Biochemist: The target is a DUF6378 domain-containing protein: MQEAERIINGDRAEQYGDPKVMFERIAEFWTSYLYPFTEALTPVDVANMMVLLKISRSKAAVDRGEYHRDDHVDIAGYAGLTDRLVDTVKAETVPRVWDKIRQVPDDVWVKDCEGDKFIWRDRKLYYGSRPWGDVSIHFDNGLGPFTEVIDD

The starting design is a 63-residue minibinder: QENRPLTEAELEAQAEKMIKHFNEHTGRGEELRKILDEMSTDDLDPFFGGLMQLRSMVRGENQ

Where do they meet?

Structural biologist: The site is mostly helical. The binder's third helix lies against a hydrophobic surface including target Trp30, Leu34 and Met49, while its first two helices cover target Phe29 and Tyr33. Its N-terminal loop runs past target Arg57 and Arg64. These structures, and every verdict on whether a swap helps binding, are computed rather than measured. Each step is compared with the baseline, the best design so far.

Biochemist: What does E31V do?

Structural biologist: It is computed to be strongly unfavorable. Binder Glu31, in the second helix, only grazes target Phe29, and the valine variant cannot be placed reliably. Valine's low helix propensity may matter, but that faint contact doesn't explain the result.

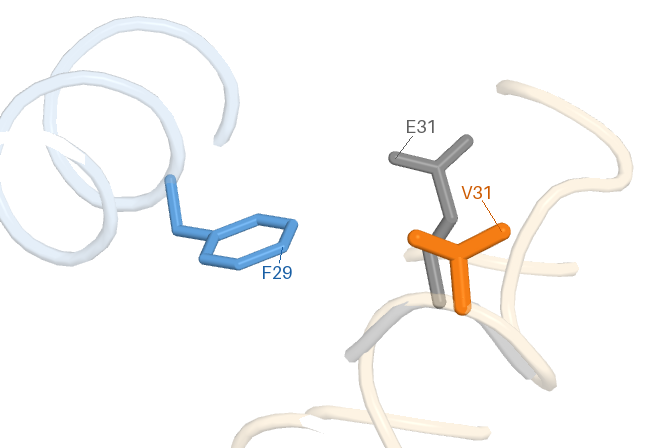
E31V overlaid on the baseline pose near target Phe29, with the old side chain gray, the new one orange and target residues blue. In every panel, a dashed line is a polar contact in that particular model; the description keeps to bonds found in a majority of the models.

Biochemist: And F47W, in the third helix?

Structural biologist: The modelled interface deteriorates sharply. Binder Phe47 rests against target Ile26 and Trp30, and with tryptophan no dependable complex emerges. The larger ring may not suit that space.

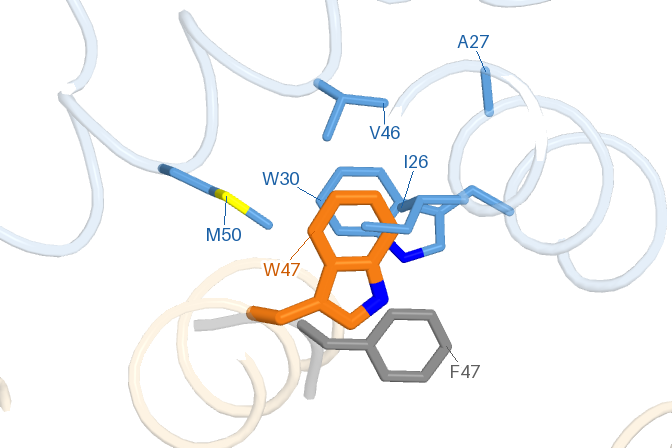
F47W overlaid on the baseline pose, among target Ile26, Trp30 and Met50.

Biochemist: What about D45N?

Structural biologist: That is computed to be very unfavorable. Asp45, in the binder's third helix, forms a salt bridge with target Arg57. Asparagine has a similar size but no charge, and the binder's placement becomes uncertain, suggesting that the charge matters.

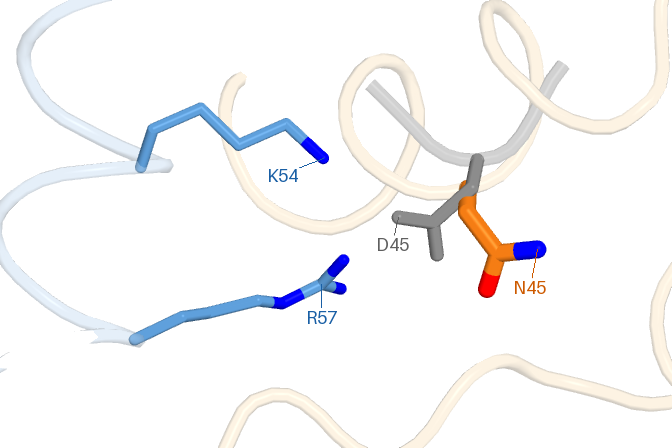
D45N superimposed on the baseline pose beside target Lys54 and Arg57.

Biochemist: How does R55I fare?

Structural biologist: The modelled interface deteriorates badly. Binder Arg55, also in the third helix, leans on target Leu34. Isoleucine might seem a natural partner for leucine, yet the variant has no convincing docked position. The contacts leave the reason open.

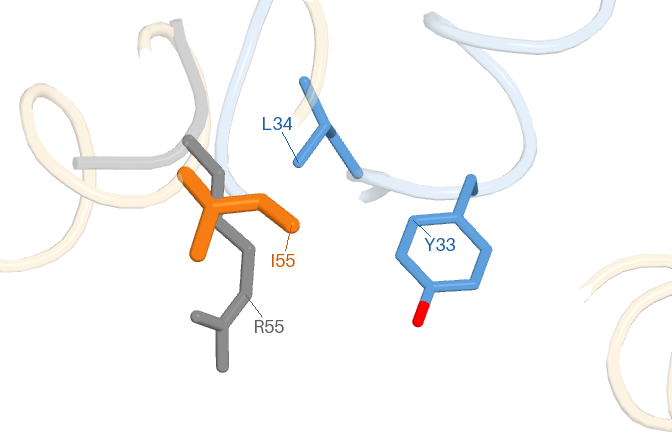
R55I with target Tyr33 and Leu34.

Biochemist: What happens with P46H?

Structural biologist: The modelled interface improves greatly, and this becomes the baseline. Pro46, early in the binder's third helix, touches target Met50 and Tyr78. Histidine keeps both contacts, reaches target Lys54, and hydrogen-bonds to Lys54 and Tyr78. A ring with polar nitrogens plausibly suits this partly polar patch.

Elsewhere, binder Gln53 gains a hydrogen bond to the backbone of target Leu52, a residue that binder Met57 now also touches. Binder Arg4 loses its backbone hydrogen bond to target Arg57, and binder Met52 leaves target Tyr33.

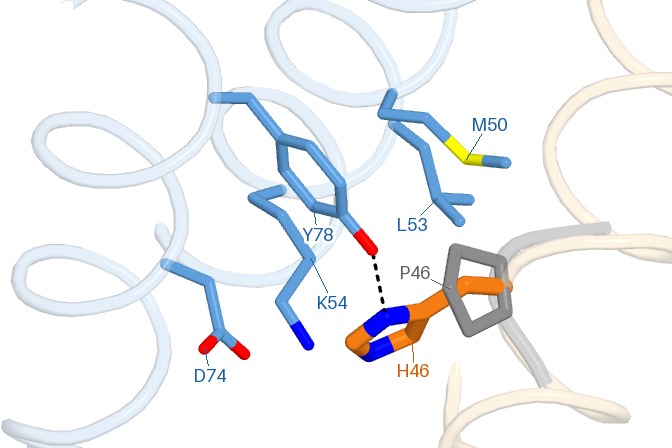
P46H among target Met50, Lys54, Asp74 and Tyr78.

Biochemist: With His46 in place, what does I35Y do?

Structural biologist: It is computed to be about neutral, so Ile35 stays. From the binder's second helix, isoleucine contacts target Met22, Arg25 and Phe29. Tyrosine lies against target Arg25, Ile26 and Phe29 and hydrogen-bonds to the backbone of Met22. Target Arg25 gains a salt bridge with binder Glu31 but also comes near the like charge of binder Arg28, and binder Gln53 loses its hydrogen bond. The gains and costs may cancel.

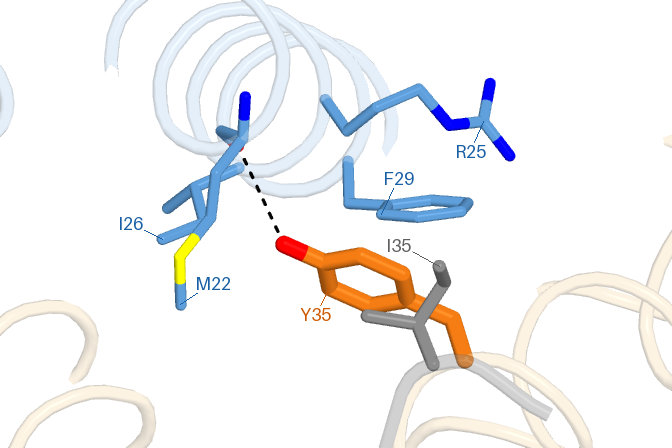
I35Y beside target Met22, Arg25, Ile26 and Phe29.

Biochemist: And E2R, in the N-terminal loop?

Structural biologist: This swap is computed to be highly unfavorable. Binder Glu2 makes a backbone hydrogen bond to target Arg64, whereas the variant cannot be positioned with confidence. Reversing the charge near the target's arginines may cause repulsion.

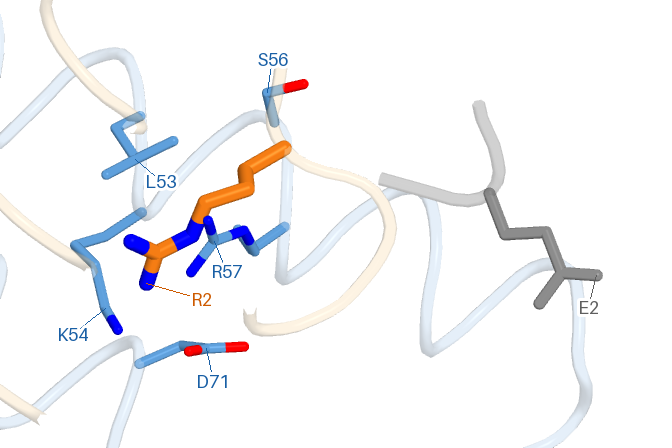
E2R laid onto the baseline pose, with target Lys54, Ser56, Arg57 and Asp71.

Biochemist: What does F47W do on the His46 baseline?

Structural biologist: The modelled interface again deteriorates sharply. This time there is a pose to inspect: tryptophan retains target Ile26 and Trp30 and adds Phe29. Binder Met52 regains target Tyr33, while binder Gln53 loses its hydrogen bond to target Leu52. The extra bulk may shift the helix, though the contacts hardly explain so large a setback.

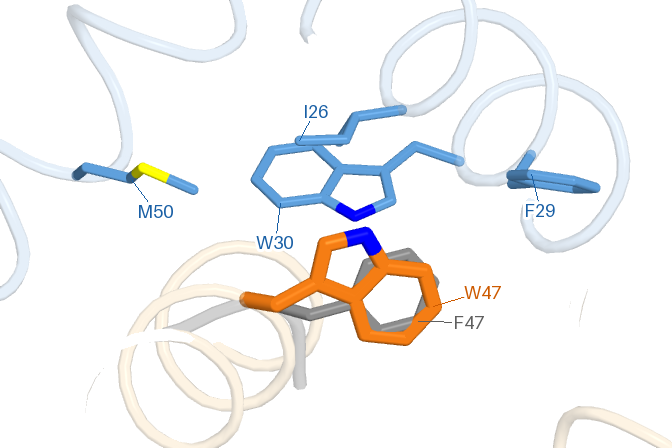
F47W against target Ile26, Phe29, Trp30 and Met50.

Biochemist: How about P5Q?

Structural biologist: It is computed to be unfavorable. Either residue at this binder loop position only brushes target Arg57. Binder Arg4 recovers its backbone hydrogen bond to that arginine, and binder Gln53 bonds to the backbone of target Leu53. However, binder Glu2 loses its bond to target Arg64, and binder Leu54 parts from target Trp30. Proline may contribute mainly by restraining the loop.

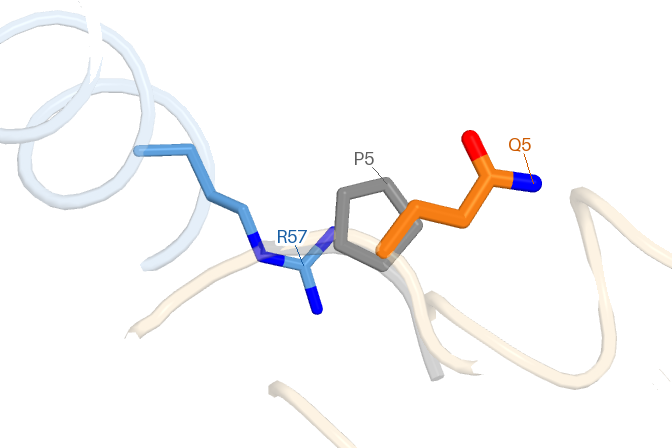
P5Q next to target Arg57.

Biochemist: What comes of D45Y?

Structural biologist: The computed effect is strongly unfavorable. Tyrosine cannot reproduce the salt bridge from binder Asp45 to target Arg57, and no trustworthy pose results. As with asparagine, the missing charge is a likely cause, perhaps compounded here by bulk.

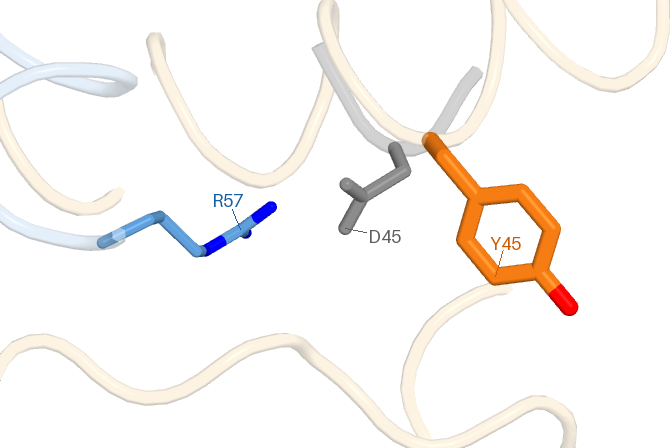
D45Y overlaid on the baseline pose beside target Arg57.

Biochemist: And H21M, in the first helix?

Structural biologist: Here the modelled interface deteriorates severely. Binder His21 sits against target Tyr33, and with methionine the arrangement of the complex is uncertain. A flexible chain may be a poor substitute for a flat ring beside tyrosine.

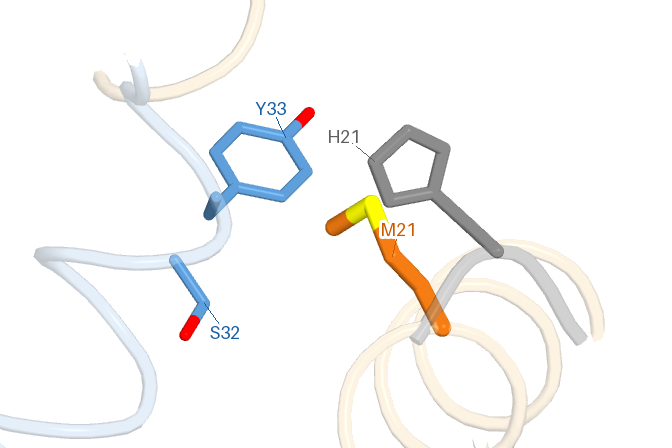
H21M with target Ser32 and Tyr33.

Biochemist: What does Q53L do?

Structural biologist: It is computed to be favorable and joins P46H in the baseline. Gln53, in the binder's third helix, contacts target Met49 and Leu52 and hydrogen-bonds to the latter's backbone. Leucine gives up that bond, keeps both neighbors and adds the target's own Leu53. On such a hydrophobic patch, nonpolar packing appears to be worth more than the hydrogen bond.

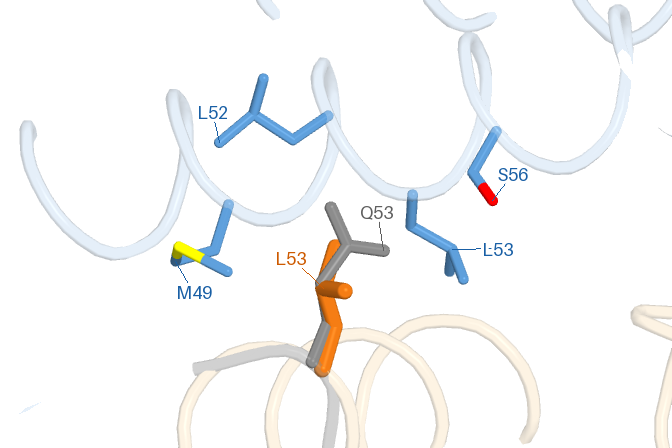
Q53L facing target Met49, Leu52, Leu53 and Ser56.

Biochemist: How does F47S compare with that baseline?

Structural biologist: The modelled interface deteriorates greatly. Serine hydrogen-bonds to target Trp30 but forfeits phenylalanine's packing against target Ile26 and Trp30. Binder Asp43 gains a hydrogen bond to target Tyr78 and binder Met52 touches target Tyr33, while binder Glu2 and Arg4 lose touch with target Arg64. Taken with tryptophan, this suggests a hydrophobic space sized for phenylalanine.

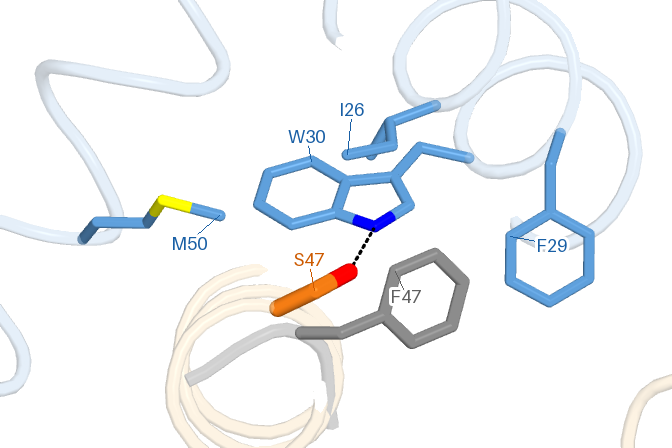
F47S among target Ile26, Phe29, Trp30 and Met50.

Biochemist: And L54P?

Structural biologist: That step is computed to be very unfavorable. Binder Leu54 nestles among target Trp30, Leu34, Leu41 and Met49, and the proline variant has no reliable placement. Proline offers less hydrophobic reach and lacks a backbone amide hydrogen, so it probably both sacrifices packing and distorts the third helix.

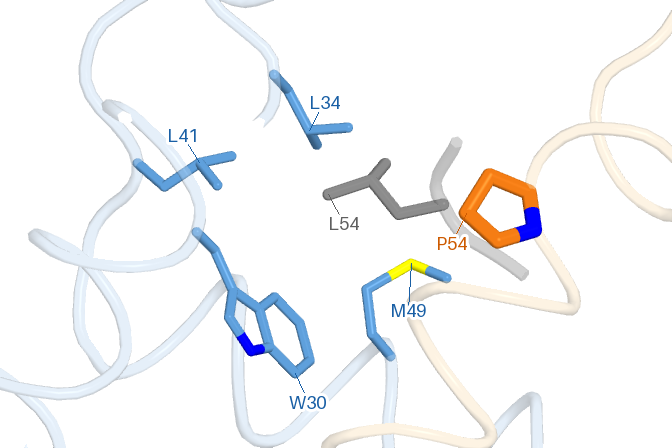
L54P superimposed on the baseline pose, with target Trp30, Leu34, Leu41 and Met49.

Biochemist: What about I35F?

Structural biologist: The modelled interface improves, and the swap is carried forward. Phenylalanine keeps isoleucine's contacts with target Met22, Arg25 and Phe29 and extends to Ile26. Tyrosine also reaches target Ile26, without a net gain on the earlier baseline. Perhaps the ring helps in both cases, while the hydroxyl carries a cost in burial or positioning.

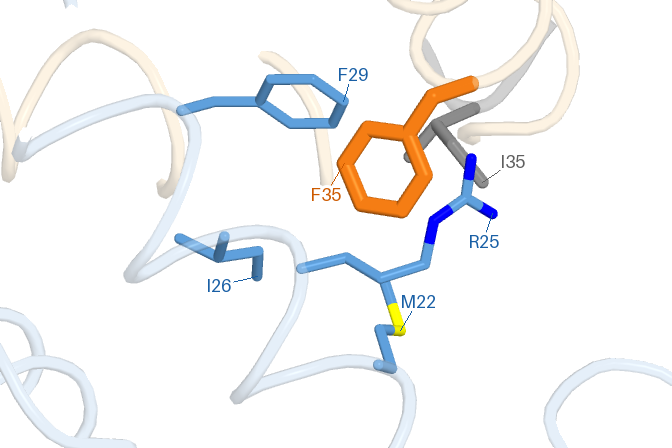
I35F against target Met22, Arg25, Ile26 and Phe29.

Biochemist: What does D45N do on this baseline?

Structural biologist: It is computed to be unfavorable, so Asp45 stays. The salt bridge gives way to glancing contacts with target Leu53 and Arg57. Binder Asn3 also stops packing against that arginine, and binder Arg4 loses the backbone hydrogen bond it makes there in this baseline. Farther off, binder Met39 leaves target Ile26. The salt bridge may help orient target Arg57 for the binder's loop.

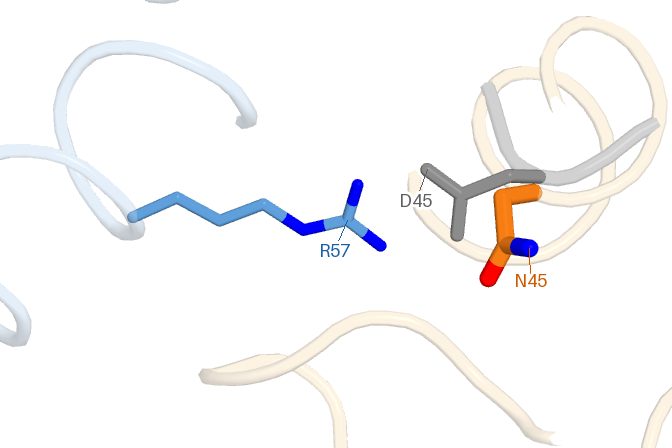
D45N beside target Arg57.

Biochemist: Which design comes out best overall?

Structural biologist: P46H+Q53L+I35F is computed to be far more favorable than the start, and its interface is predicted with confidence. Its sequence is: QENRPLTEAELEAQAEKMIKHFNEHTGRGEELRKFLDEMSTDDLDHFFGGLMLLRSMVRGENQ

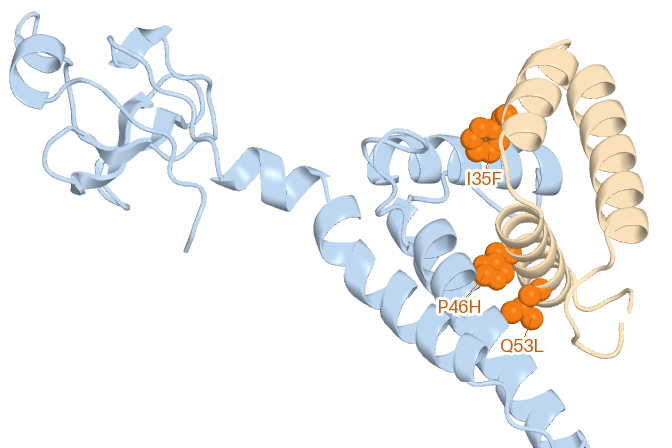
The whole final complex, with the target pale blue, the binder pale orange and the side chains changed by P46H+Q53L+I35F as orange spheres.

Biochemist: So what does this target want from a binder?

Structural biologist: The predictions favor a closely fitted hydrophobic center. Binder Phe47 covers target Ile26 and Trp30, while binder leucines 51, 53 and 54 span the surface around target Trp30, Leu34, Met49 and Leu52. Alongside, binder Phe35 and His21 present rings to target Phe29 and Tyr33, respectively.

Around that center, they favor specific polar partners: histidine at binder position 46 to hydrogen-bond with target Lys54 and Tyr78, and a negative charge at binder position 45 for target Arg57.

They disfavor tryptophan or serine at binder position 47, proline at 54, methionine at 21, a neutral residue at 45 and arginine at 2. They also prefer binder Pro5, Glu31 and Arg55 to the one alternative seen for each, so a residue with little target contact is not necessarily free to change.